# Nanobody contacts with a YwqK family antitoxin

Target, a toxin-antitoxin system YwqK family antitoxin from Corynebacterium alimapuense (possibly one domain of it): MIIKGDILTHFHSGGETKARGRIVADDPARMVGRWEFFKKAGFLWNIGNFDEDSRKHGDWTRYREDGSVEVAQVFEHGRRIS

Starting binder, a 118-residue nanobody: QVQLQESGGGLVQAGGSLRLSCAGSGRFSDNYIIAWFRQAPGKEREFVSSIFWDTGSTVYRDSVKGRFTIARDNAANAVYLQMNSLKPEDTAVYYCAAIELYTGLRYWGQGTQVTVSS

The two are predicted to dock like this:
């Protein structure tokens, strides 16, 4: 994985992007804000936000390889509400 | 949810070595980051090192680079921190953490004391 400033990028074993998003600098494993997750084939699989305590918050969307929505979820501070 | 058990702390002379272990009660997922943190008295908990469970990719705090090595053992469901060339400033309680990549959830161990005497 690579950390540049407060952006963490993690890779699949083949070198393809697996996950990317912001971390808190004094705790580089604390994920905050917008995060993007990619399958090994390269397509965006999941996207959403973490709150300041690294809990899922707001809209979270999972995609099929063709770009259509597979799952749409809404969270409030880690709790799924829809 | 995973429970974590640290071991391997103790008292060691400056320049010495210790190996910390962190064992998970449940199988670590390919989406876990396993990390070591430390906290000295009167100081904030600070990041030491981490390893991605799926690839073995590692990160180190600058002050421990070249002295500490983090490694995984998939069969044992465990992570190790080899600490060489220890200094008095490495004295702290060392905590293992498991962080789920997709959820941000953190699971903490109880900590193990490392004391480096001059």
């Amino acid at each position: 994985m690579i950390i540049k400033g407060d952006i963490l990028t993690h890779f699949h074993s083949g070198g393809e992007t697996k996950a990317r998003g912001r971390i808190v600098a004094d705790d580089p494993a604390r994920m905050v804000g917008r995060w993007e997750f990619f399958k090994k084939a390269g397509f965006l699989w999941n996207i959403g936000n973490f709150d300041e305590d690294s809990r899922k918050h707001g809209d979270w969307t999972r995609y099929r390889e063709d770009g259509s929505v597979e799952v749409a979820q809404v969270f409030e501070h880690g709790r799924r509400i829809s | 949810q995973v429970q974590l058990q640290e071991s391997g702390g103790g008292l060691v002379q400056a320049g010495g070595s210790l190996r910390l272990s962190c064992a998970g009660s449940g199988r670590f997922s390919d989406n876990y980051i396993i990390a070591w943190f430390r906290q000295a008295p009167g100081k904030e908990r600070e990041f030491v090192s981490s390893i991605f469970w799926d690839t073995g990719s590692t990160v180190y705090r600058d002050s421990v680079k070249g002295r500490f090595t983090i490694a995984r053992d998939n069969a044992a469901n465990a992570v190790y921190l080899q600490m060489n060339s220890l200094k008095p400033e490495d004295t702290a309680v060392y905590y293992c953490a498991a962080i789920e990549l997709y959820t941000g959830l953190r699971y903490w161990g109880q900590g193990t004391q490392v004391t480096v005497s001059s």

The site combines target strand residues, including H10, K18, F37 and W45, with loop residues such as M1 and the stretch from D26 to M31. At the start, the binder's CDR2 meets target M1, H10 and K18, while CDR1 also reaches K18. CDR3 lies against target A19, A29, R30, F37 and W45, and framework residues cover target D27 and P28.

Every structure and every verdict on binding here comes from computation, with nothing measured. Numbering is sequential along each chain, without an antibody scheme. All mutations are in the binder, and each step is compared with the parent sequence, the best design up to that point.

## CDR2 beside the target's N-terminus

The first step, T58->D, gives a large predicted gain. Threonine has no steady target contact, and aspartate only grazes target M1, while binder I99 loses its contact with target A29. These contacts do not explain the gain. D58 enters the parent sequence.

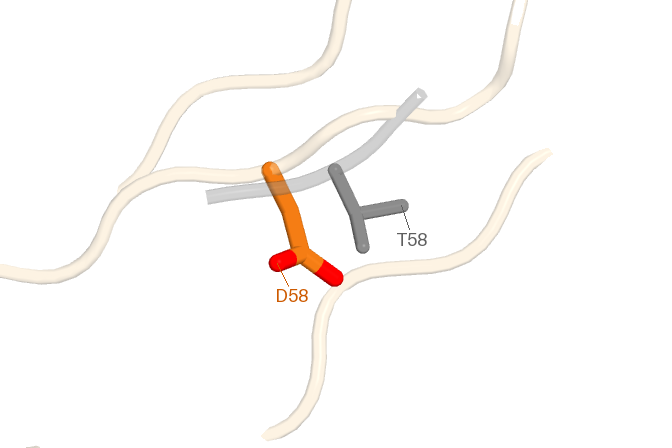
T58->D, with no target residue near enough to draw; close-ups show the old side chain in gray, the new in orange and target residues in blue. Throughout, dashed lines are the polar contacts of just the one model drawn; a bond that most other predictions lack is treated as absent in the text.

V59->I also comes out ahead in the prediction. Both side chains rest against target M1, I3 and P28, so isoleucine's extra carbon probably fills the same nonpolar patch more completely. I59 is carried forward.

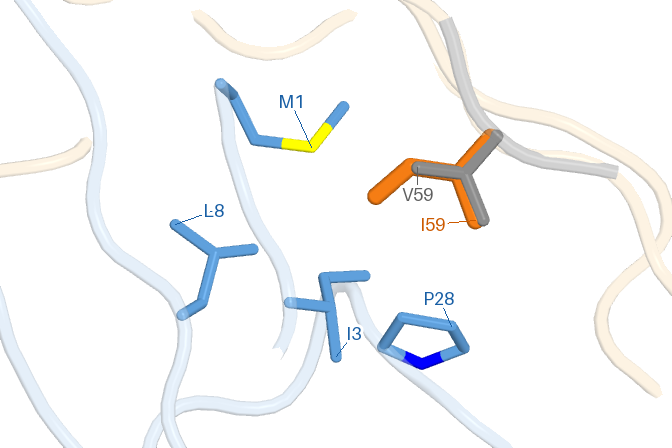
V59->I with target M1, I3, L8 and P28.

## CDR3 and the approaches to target K18

D54->K + E100->D + Y102->F produces a large predicted loss, and the variant cannot be placed reliably on the target. In the parent, binder D54 hydrogen-bonds to target H10 and forms a salt bridge with K18, E100 skims target M31, and Y102 lies against target F37 and W45. Putting a positive charge beside K18 is a plausible cause, but the three mutations cannot be separated here.

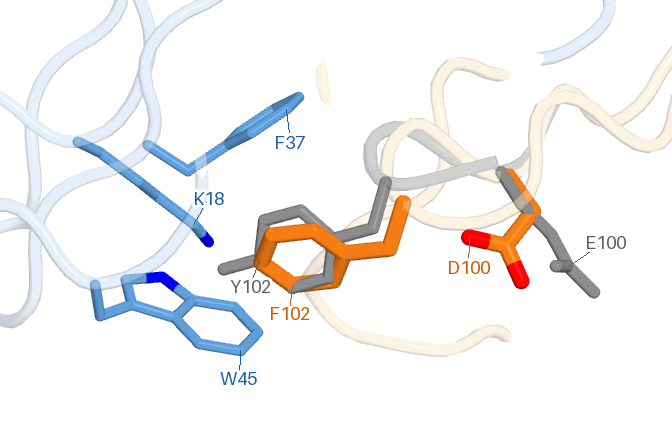
Y102->F and E100->D, laid onto the parent's pose, with target K18, F37 and W45.

L101->M is predicted to be neutral. Leucine contacts target A19 and F37, while methionine keeps F37 and exchanges A19 for H10. One hydrophobic side chain seems to serve about as well as the other, and the parent retains leucine.

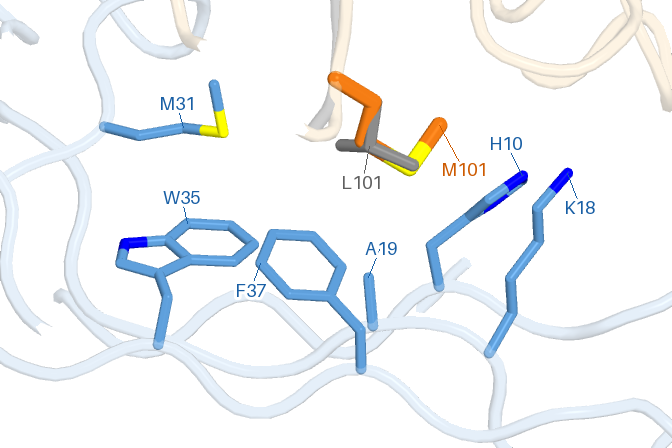
L101->M with target H10, K18, A19, M31, W35 and F37.

With G104->P, the design falls far behind in the prediction. Glycine lightly touches target M31, F50 and S54, and proline presses more fully against them. Binder I33 gains contact with target P28 and L101 with M31, while binder R106 moves off target R30. The added contact does not pay, perhaps because the loop needs glycine's small size or backbone freedom.

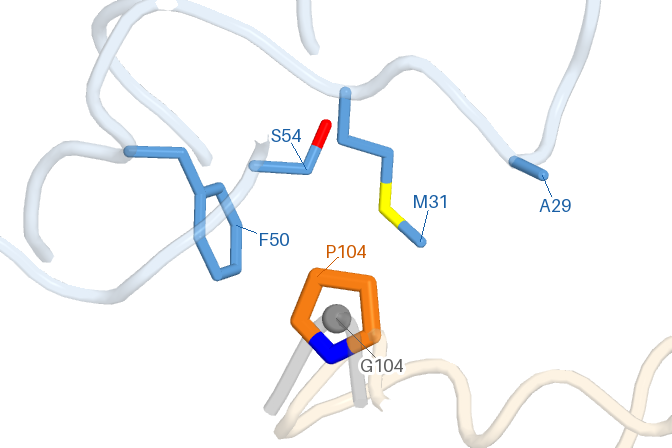
G104->P with target A29, M31, F50 and S54.

N31->H, in CDR1, leaves the prediction essentially unchanged. Asparagine hydrogen-bonds to target K18, whereas histidine has no lasting partner, which suggests that this bond contributes little. The parent keeps asparagine.

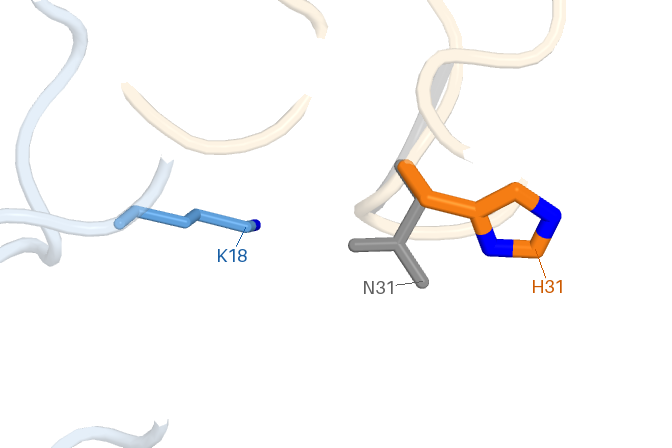
N31->H with target K18.

D54->P + L101->A + R106->F is predicted to be strongly deleterious, and no dependable binding mode emerges. The mutations remove binder D54's bonds to target H10 and K18 and shorten the side chain covering target A19 and F37. They also remove an arginine that forms a salt bridge with target D27 and hydrogen-bonds to the A29 backbone, although it sits near the like-charged R30. Any of these changes could contribute.

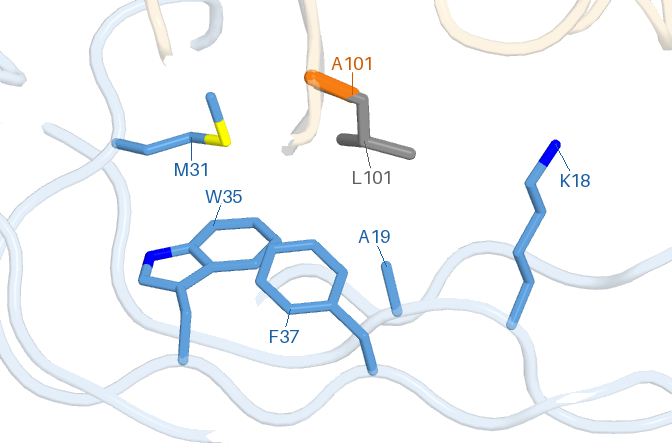
L101->A, laid onto the parent's pose, with target K18, A19, M31, W35 and F37.

## CDR2 from target H10 to P28

T55->K brings a large predicted loss. The parent's threonine nestles against target H10, while the lysine variant has no convincing placement. A long, positive side chain may be a poor match for the region around target H10 and K18, though there is no reliable structure to show it.

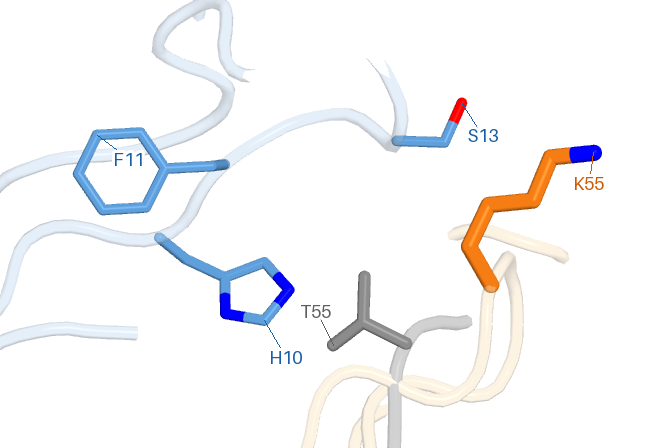
T55->K with target H10, F11 and S13.

F52->S comes out far behind in the prediction. Phenylalanine spans target M1, L8 and H10, but serine only brushes M1 and H10. Binder I33 and L101 pick up contacts in this area, yet D54 loses its hydrogen bond to target H10, T55 leaves H10 and S57 no longer rests against M1. The ring appears both to cover the target and to position its CDR2 neighbours.

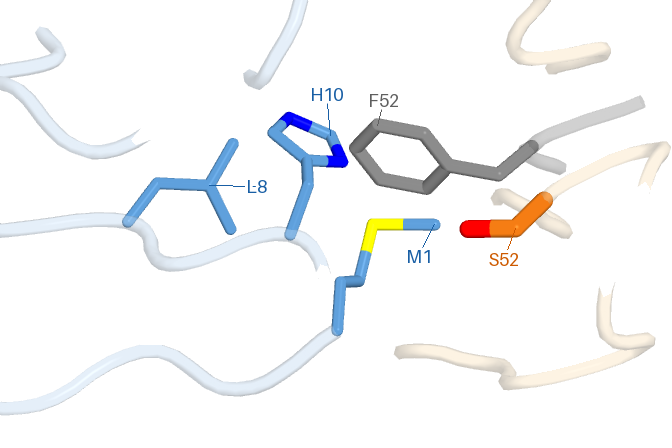
F52->S with target M1, L8 and H10.

For F52->N, the predicted loss is again large. Asparagine makes only glancing contact with target M1, H10 and F11. Binder D54 and T55 lose the same H10 interactions, and R106 loses its salt bridge with target D27. Binder I33 and L101 again move against H10, apparently without making up for the missing nonpolar ring.

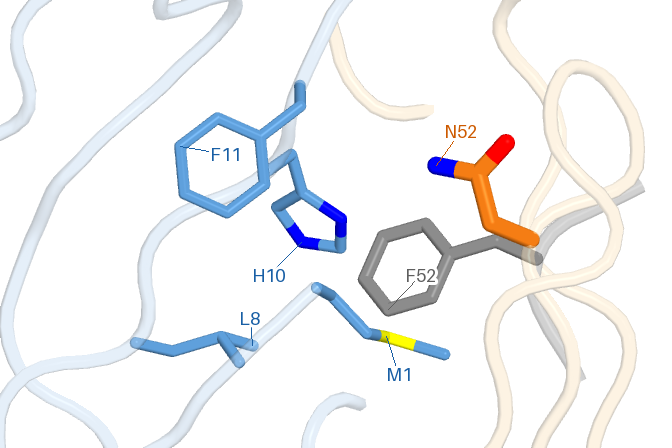
F52->N with target M1, L8, H10 and F11.

I59->W is predicted to be deleterious. Tryptophan meets the same target residues as isoleucine, M1, I3 and P28, and binder T103 gains contact with target K56. The contacts alone do not account for the loss. Taken with the valine result, it suggests that this patch suits a medium aliphatic side chain better than a smaller one or a bulky ring system. I59 stays.

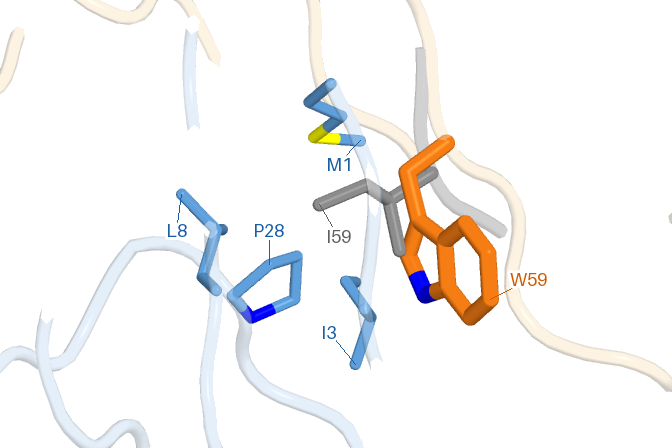
I59->W with target M1, I3, L8 and P28.

## The CDR loops over the target's strands

N31->H + E100->D + L101->M yields a predicted gain. Binder H31 only grazes target K18 in place of the hydrogen bond, and D100 touches target M31 as lightly as glutamate does. M101 now lies against target M31 and W35, where leucine contacts A19 and F37, and binder S57 loses its packing against target M1.

N31->H and L101->M are each neutral alone, and E100->D has no separate test, so the gain could come from D100 or from the combination. All three join the parent sequence.

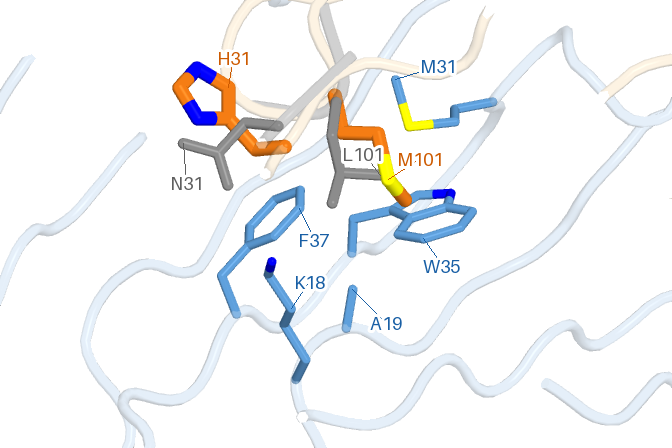
L101->M and N31->H with target K18, A19, M31, W35 and F37.

Y102->L comes out behind in the prediction. Leucine still reaches target F37 and W45, but tyrosine's broad, flat ring is probably a better match for these aromatic side chains.

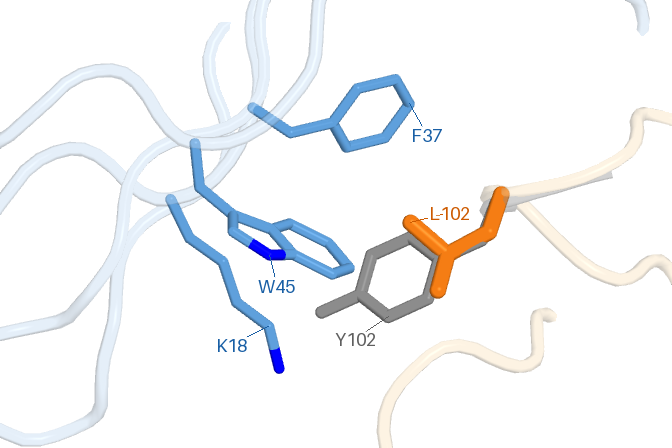
Y102->L with target K18, F37 and W45.

A large predicted loss follows F52->Y + D54->S + D58->W. Binder Y52 keeps target H10 and hydrogen-bonds to K18, but gives up M1 and L8. S54 merely brushes K18, without aspartate's salt bridge or H10 contacts, and W58 remains as peripheral to target M1 as D58. Binder T55 also leaves H10, and M101 shifts from target W35 toward H10 and A19. The disruption around H10 is a likely cause, but this step cannot apportion it among the mutations.

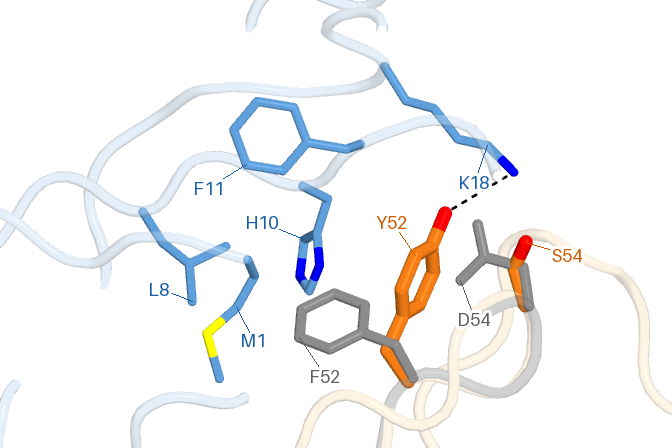
F52->Y and D54->S with target M1, L8, H10, F11 and K18.

Y102->V is predicted to be strongly deleterious. Valine keeps contact with target F37 but no longer reaches W45. The order of tyrosine, then leucine, then valine suggests that this position needs enough reach and surface to cover both target rings.

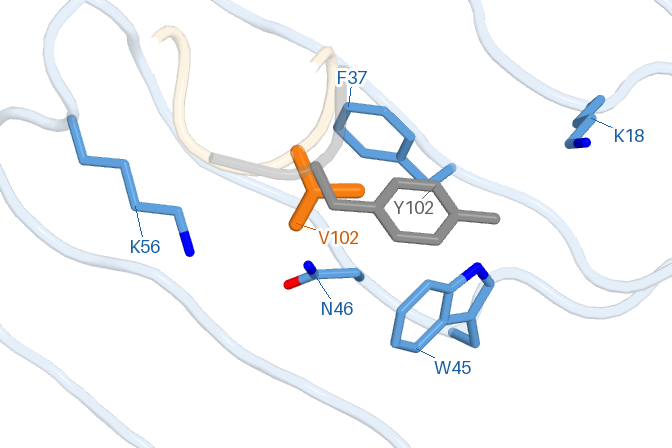
Y102->V with target K18, F37, W45, N46 and K56.

F52->Y on its own gives a large predicted loss. Tyrosine sits against target H10 and K18 and hydrogen-bonds to K18, abandoning M1 and L8. Binder D30 gains a salt bridge with K18, but D54 and T55 lose their hold on H10. The added hydroxyl seems to draw the ring out of its nonpolar seat, so being aromatic is not sufficient here.

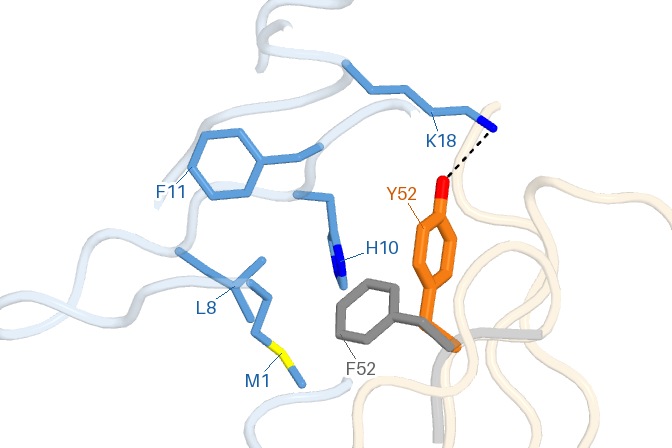
F52->Y with target M1, L8, H10, F11 and K18.

D54->T puts the design behind in the prediction. Threonine rests against target S13 and gives up aspartate's interactions with H10 and K18. Binder D30 takes over the salt bridge to K18, while F52 shifts from target M1 and L8 toward K18 and T55 leaves H10. The carboxylate probably helps hold CDR2 in register, which a salt bridge from CDR1 does not replace.

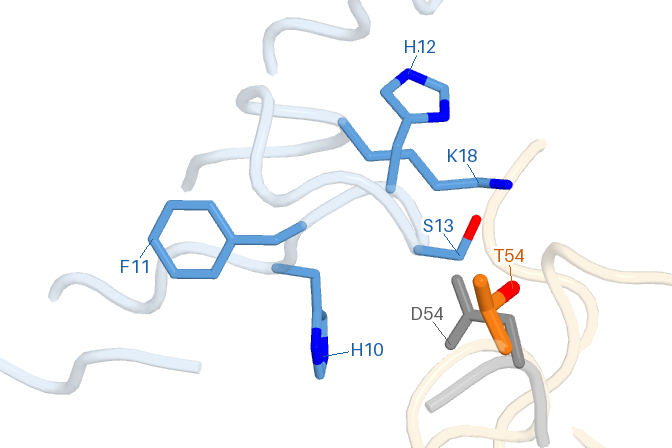
D54->T with target H10, F11, H12, S13 and K18.

G104->H causes a large predicted loss, leaving no trustworthy model of the complex. Glycine lies just within reach of target M31, F50 and S54. As with proline, the likely problem is limited room or a backbone shape that favors glycine.

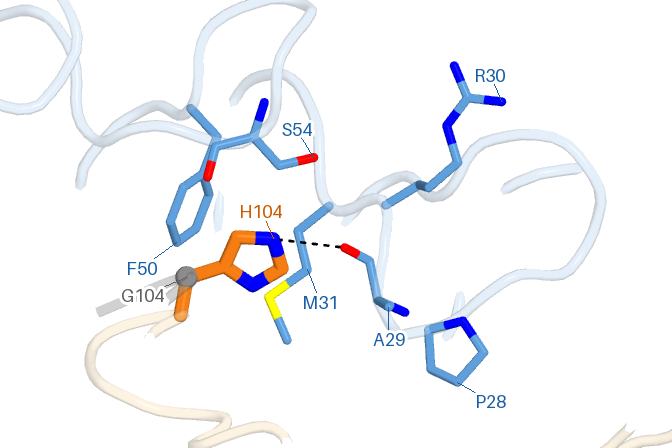
G104->H with target P28, A29, R30, M31, F50 and S54.

## The interface as a whole

The best design carries N31->H + T58->D + V59->I + E100->D + L101->M. It comes out far ahead of the start in the prediction, and its interface is modelled with confidence.

Its sequence: QVQLQESGGGLVQAGGSLRLSCAGSGRFSDHYIIAWFRQAPGKEREFVSSIFWDTGSDIYRDSVKGRFTIARDNAANAVYLQMNSLKPEDTAVYYCAAIDMYTGLRYWGQGTQVTVSS

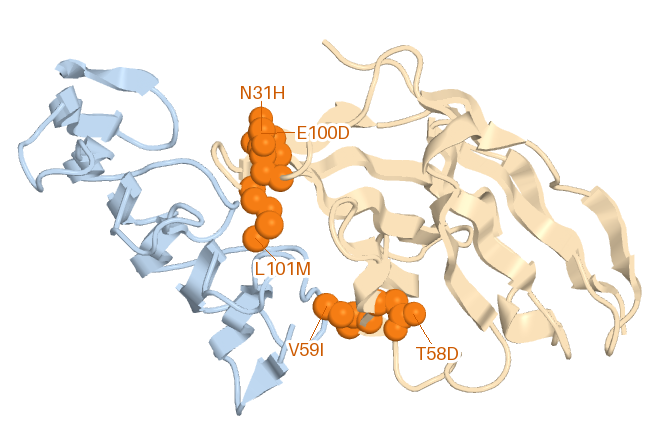
The whole final complex, with the target in pale blue, the binder in pale orange and side chains that differ from the start as orange spheres.

The predictions favor a CDR2 that fits closely around target H10. Binder position 52 wants phenylalanine across target M1, L8 and H10, with D54 linking H10 to K18 and the compact T55 alongside. Position 59 does best with isoleucine against target M1, I3 and P28. Aspartate is strongly favored over threonine at 58, for reasons the contacts leave open.

In CDR3, the predictions favor tyrosine at 102 over target F37 and W45, and glycine at 104. Position 101 accepts leucine or methionine, the latter meeting target M31 and W35 in the combination with H31 and D100. Binder R106 engages target D27 and the A29 backbone, and framework F37 and F47 cover the D27 and P28 region, though none of these three is tested alone.

The changes to avoid, on these predictions, are small polar residues or tyrosine at 52, loss of the carboxylate at 54, lysine at 55, tryptophan at 59, smaller aliphatic residues at 102, and proline or histidine at 104. New contacts are not favored when they come at the cost of the arrangement around target H10.